A binder for this site has to solve two chemical problems at once: covering a helical surface where a tryptophan and a proline lie among charged side chains, and satisfying the hydrogen-bonding groups of a neighbouring strand. The site belongs to a Roadblock/LAMTOR2 domain-containing protein from Micromonosporaceae, and the binder is a nanobody.

Target sequence: MASTTGPQFRIESVCDAVKSVAADGDAPTLVTLTATGATVTGRADVWPGGAPAADAIGATLAGMARLIARHPAMFDPTVAGYGVILPAERVAFAADRTGTTHHIQLPGVPTEPLRPDRWSAICDGLTAMINAAR

Starting nanobody: QVQLVESGGGLVQAGGTLKLSCAASGSISSMDMMAWYRQAPGKQRELVASITEDGDTYYADSVKGRFTISKDNAENTLYLRMNSLKPEDTAVYYCKAFRIFEGASKSYWGQGTQVTVSS

Predicted structure:
Amino acid sequence: MASTTGPQFRIESVCDAVKSVAADGDAPTLVTLTATGATVTGRADVWPGGAPAADAIGATLAGMARLIARHPAMFDPTVAGYGVILPAERVAFAADRTGTTHHIQLPGVPTEPLRPDRWSAICDGLTAMINAAR
Amino acid sequence: QVQLVESGGGLVQAGGTLKLSCAASGSISSMDMMAWYRQAPGKQRELVASITEDGDTYYADSVKGRFTISKDNAENTLYLRMNSLKPEDTAVYYCKAFRIFEGASKSYWGQGTQVTVSS
């Protein structure tokens, strides 16, 4: 039975983005995911006021979700997910349209491990973004 | 799957005390984090307090010193004791549990309980 759900991304696209981003430094990086790949939307200049500190990433993503919800005509229907890559914490996250948040452990030792409350807030923010992008 | 049911909300005078409970249908000892959130009319849902598996707690500045989060793993219940309540604490309060699996994360939310603080 063929699925009638919207576009889905492949986890390999997240892995590819991780390799590129991790080579360029430790800044948090937002990605937009489609069925064909990942687009890095920028590093510092995408985030309001520059790249957020680790404890503010989730709140910043929730704010982006509210902007998407207020401006639905700007939504690109090919978007299958949103993700964030955290090289310093050695982890990447991606939320899909089913409500699942995936994560990938990057190799190496994190400069500062991500606490579960920050992890949860990031997952919530990404989920809010993709839910708003209907 | 884990289901969460909040109770203990209600109407209380300013300066009063309430204790919220969140009963889980499964073991809470395996959760990486549990938390209380609230959403006041016309406002965004905000984190009130959280507790990690190993007992570390966090409180929003607006409730620090007045609210206490705790859990009872044997009873699979999360608590929020709210002292010195203010009208600004009026909101629907939500229980959240969060678990990290290999490769994925999962959030569980309750349906909420209303807290109303009259002046």

All structures and changes in binding here are computed, not measured. Numbering is sequential along each chain and follows no antibody scheme.

Initially, the nanobody's CDR3 loop meets both the target's strand (Thr101, His103) and its helix (Trp119, Ser120, Cys123, Asp124), while CDR1 rests against target Pro116 and Asp117. Each step makes substitutions in the parent, the best design so far.

## Step 1: positions 98 and 105

Changing phenylalanine 98 to glutamine and serine 105 to proline, both in CDR3, brings a large predicted loss. In the parent, Phe98 lies against target Trp119, Ser120 and Cys123, while Ser105 hydrogen-bonds to Trp119 and pairs its backbone with that of target Thr101. The variant cannot be placed reliably, and either substitution could be responsible.

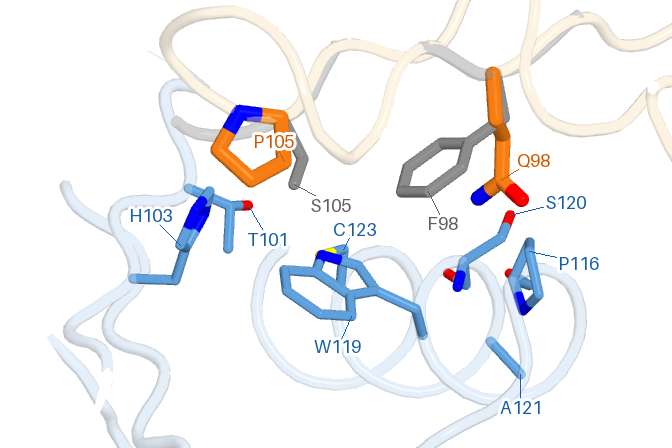
Phenylalanine 98 to glutamine and serine 105 to proline, overlaid on the parent's pose, with old side chains gray, new ones orange and target residues, including Thr101 and Trp119, blue. Each close-up shows one of several predicted models, with close polar atoms joined by dashes; the text goes by what most predictions agree on, which may be fewer bonds.

## Step 2: positions 50 and 102

With serine 50 to lysine in CDR2 and glutamate 102 to serine in CDR3, the design ranks far worse. The original residues only graze target Asp117 and His103, respectively, and no dependable binding geometry emerges for the variant. Such faint contacts do not explain the loss.

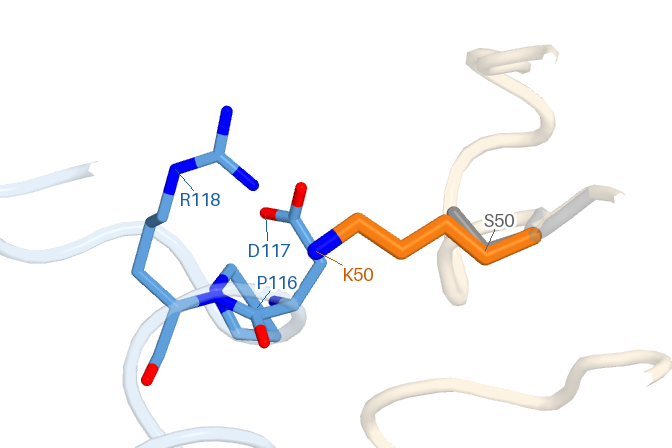
Serine 50 to lysine, overlaid on the parent's pose near target Pro116, Asp117 and Arg118.

## Step 3: position 105

Serine 105 to proline, taken alone, ranks far worse. The variant's placement is uncertain, but proline lacks an amide hydrogen and restricts the backbone, so it plausibly disrupts pairing with target Thr101. This substitution suffices for a large predicted loss, leaving the effect of glutamine in step 1 unknown.

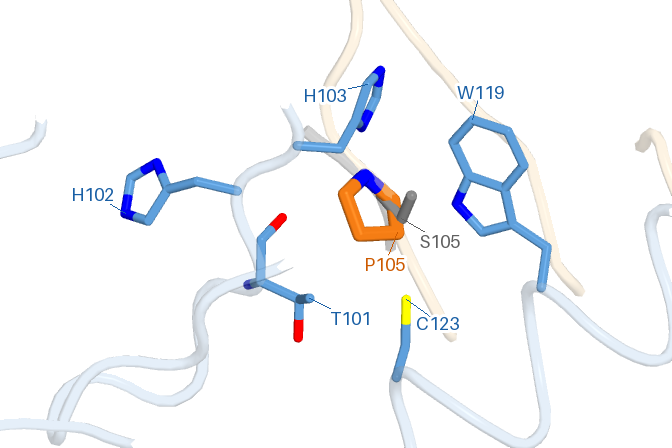
Serine 105 to proline, overlaid on the parent's pose beside target Thr101 and Trp119.

## Step 4: position 105

A large predicted loss follows serine 105 to methionine, and the modelled complex is unreliable. Methionine has an ordinary backbone, so proline's peculiarities cannot explain both results. More likely, bonding to target Thr101 and Trp119 calls for a small, polar residue.

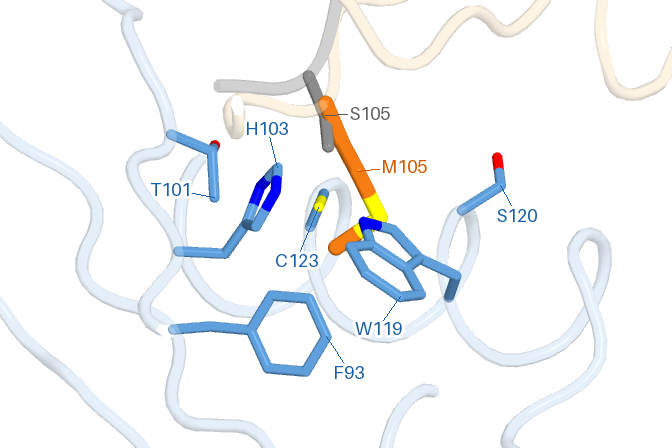
Serine 105 to methionine, overlaid on the parent's pose among target Phe93, Thr101 and Trp119.

## Step 5: position 32

Aspartate 32 to proline, in CDR1, leaves the ranking essentially unchanged. Either residue rests against target Pro116, which suggests that this contact needs no charge. Binder Met33 gains contact with target Ser120 without evident benefit, and the parent stays.

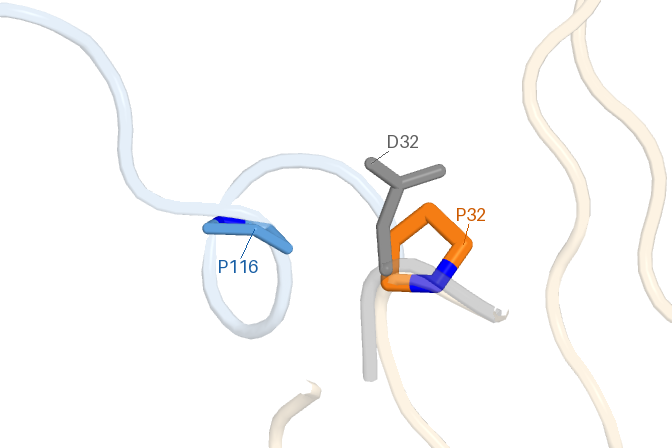
Aspartate 32 to proline beside target Pro116.

## Step 6: position 50

The design ranks worse with serine 50 to glutamine. Serine only brushes target Asp117, and glutamine's contacts cannot be assigned with confidence. Together with step 2, this may indicate limited room for a long side chain.

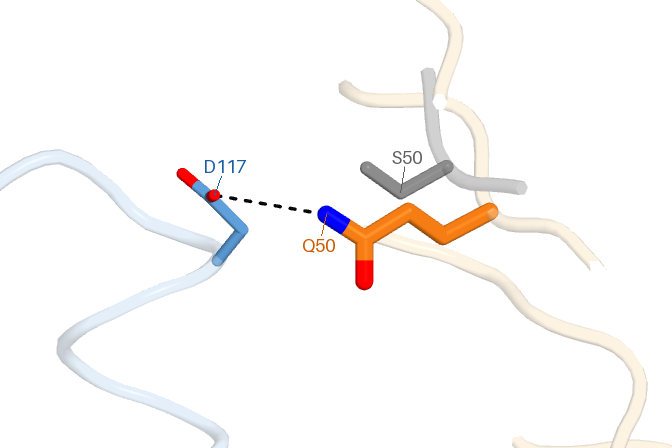
Serine 50 to glutamine near target Asp117.

## Step 7: positions 98 and 100

Phenylalanine 98 to leucine with isoleucine 100 to alanine produces a large predicted loss. Both original CDR3 residues lean on target Trp119. Smaller side chains probably cover its broad ring less well, although the variant has no trustworthy placement and the two effects cannot be separated.

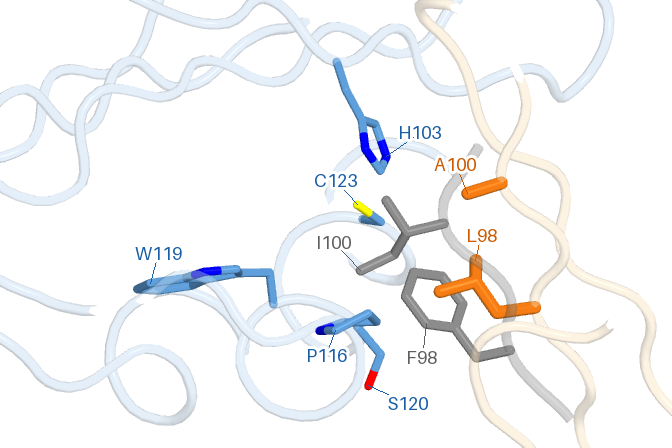
Phenylalanine 98 to leucine and isoleucine 100 to alanine, with target Pro116, Trp119 and Cys123.

## Step 8: position 58

Tyrosine 58 to asparagine, in CDR2, ranks better and is carried forward. Tyrosine has no consistent target contact, whereas asparagine lightly touches target Asp117. A compact amide that can donate hydrogen bonds may suit this carboxylate, though so light a contact is thin evidence.

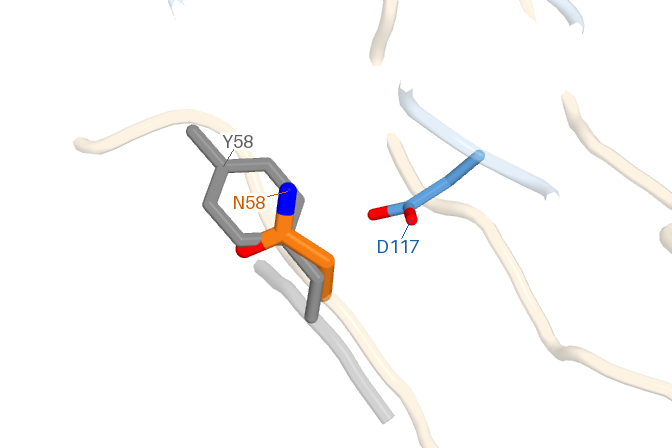
Tyrosine 58 to asparagine near target Asp117.

## Step 9: positions 33 and 100

Combining methionine 33 to tyrosine in CDR1 with isoleucine 100 to phenylalanine in CDR3 ranks far worse. The parent's Met33 sits against target Asp117 and its Ile100 against Trp119, while the variant's arrangement is unresolved. Rigid rings may fit poorly where aliphatic chains sit, but neither substitution is tested alone.

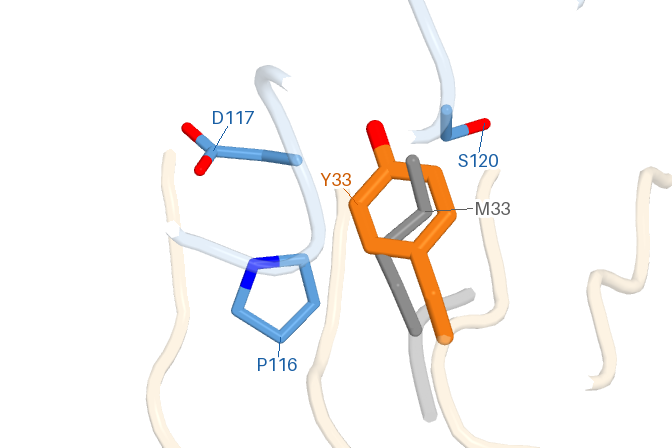
Methionine 33 to tyrosine, with target Pro116, Asp117 and Ser120.

## Step 10: position 107

Serine 107 to arginine, in CDR3, gives a large predicted loss. Ser107 hydrogen-bonds to target Asp124 in the starting design, though it only skims it in this parent. Arginine could in principle form a salt bridge there, but no credible complex emerges, perhaps because it is too bulky.

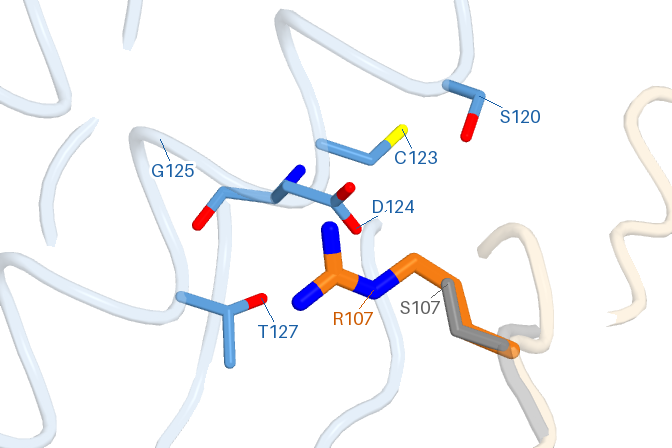
Serine 107 to arginine, overlaid on the parent's pose near target Cys123, Asp124 and Thr127.

## Step 11: position 103

With glycine 103 to aspartate, in CDR3, the design ranks far worse. The glycine backbone hydrogen-bonds to target His103, and the variant cannot be positioned confidently. Added charge, added bulk or reduced backbone freedom could each contribute, and this step alone cannot distinguish them.

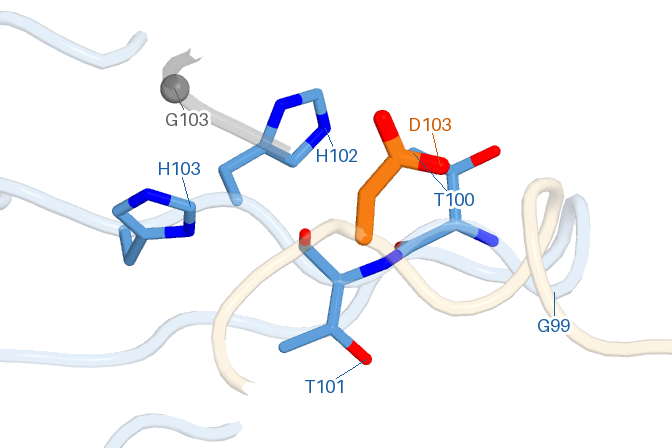
Glycine 103 to aspartate, overlaid on the parent's pose along target Gly99 to His103.

## Step 12: position 107

For serine 107 to histidine, the predicted loss is large. Serine's light touch on target Asp124 gives way to an uncertain interface. Histidine and arginine differ in shape and usual charge, so their size is the likelier shared problem.

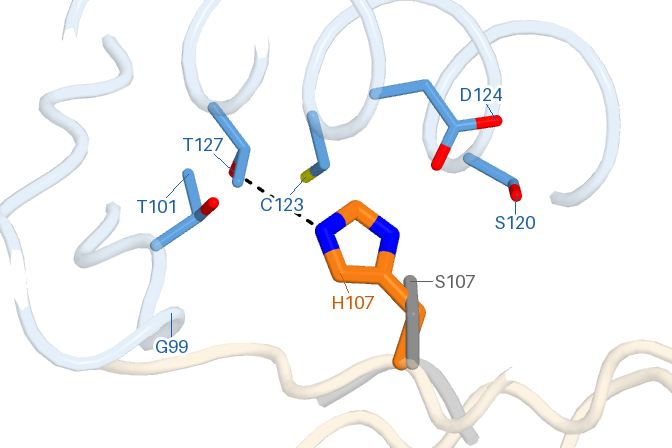
Serine 107 to histidine, with target Ser120, Cys123 and Asp124.

## Step 13: positions 105 and 107

Serine 105 to glutamine together with serine 107 to asparagine ranks far worse. The serines' contacts with target Thr101, Trp119 and Asp124 have no reliable counterpart in the variant. Both replacements are polar but larger, consistent with tight space at one or both positions.

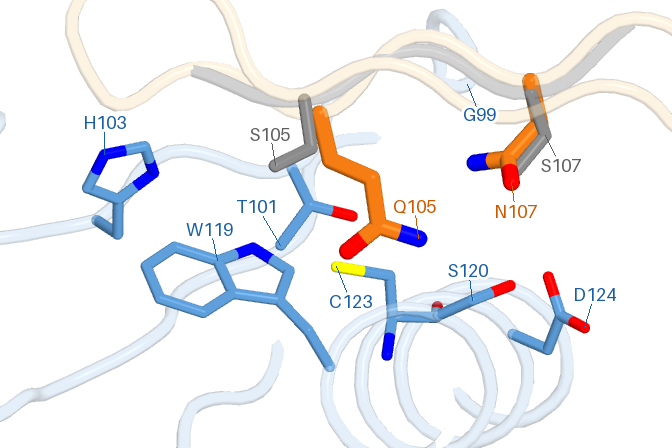
Serine 105 to glutamine and serine 107 to asparagine, overlaid on the parent's pose near target Thr101, Trp119 and Asp124.

## Step 14: position 103

Glycine 103 to asparagine yields a predicted gain, and the variant becomes the parent. Asparagine keeps the backbone pairing with target His103 but loses glycine's additional bond to that residue. Meanwhile, the backbone of binder Glu102 gains a hydrogen bond to His103, and binder Ile100 reaches target Pro116.

Glycine is therefore dispensable. Because asparagine and aspartate are similar in size, negative charge now looks the likeliest cause of the loss in step 11.

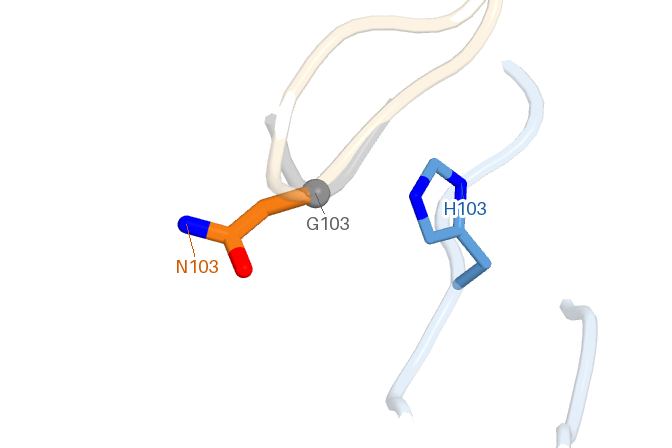
Glycine 103 to asparagine beside target His103.

## Step 15: positions 33 and 104

Methionine 33 to leucine with alanine 104 to serine ranks better, and both are kept. In CDR1, Leu33 retains contact with target Asp117 and adds Pro116, which binder Ile100 relinquishes. In CDR3, residue 104 only skirts the target strand from Thr100 to His103, before and after. Leucine's branched hydrocarbon may suit the proline ring, but the gain cannot be assigned to either substitution.

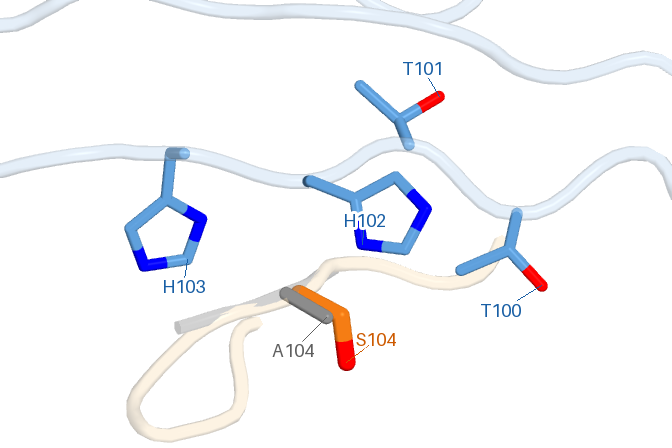
Alanine 104 to serine alongside target Thr100, Thr101, His102 and His103.

## The resulting design

The best design overall ranks far better than the start and carries Leu33, Asn58, Asn103 and Ser104.

Its sequence: QVQLVESGGGLVQAGGTLKLSCAASGSISSMDLMAWYRQAPGKQRELVASITEDGDTNYADSVKGRFTISKDNAENTLYLRMNSLKPEDTAVYYCKAFRIFENSSKSYWGQGTQVTVSS

Its interface is predicted with moderate confidence. Binder Asn58 now hydrogen-bonds to target Asp117, and binder Asp56 forms a salt bridge with target Arg115.

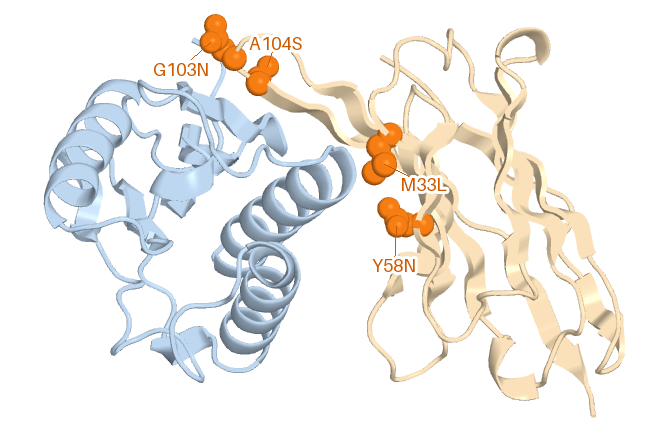
The whole final complex, with the target pale blue, the binder pale orange and side chains that differ from the start as orange spheres.

## What the predictions favor

The predictions favor a CDR3 that covers target Trp119 with hydrophobic Phe98 and Ile100, while the backbones of binder residues 103 and 105 pair with the target strand. Binder Lys96, never varied, adds a hydrogen bond to target Ser120 and a salt bridge to Asp124. Within the binder, small polar serines are preferred at 105 and 107, neutral asparagines at 58 and 103, and Leu33 with Ser104 as a pair, while position 32 accepts aspartate or proline.

The predictions disfavor proline at 105, larger side chains at 50, 105 or 107, and negative charge at 103. They also argue against shrinking 98 and 100 together, or making both 33 and 100 aromatic.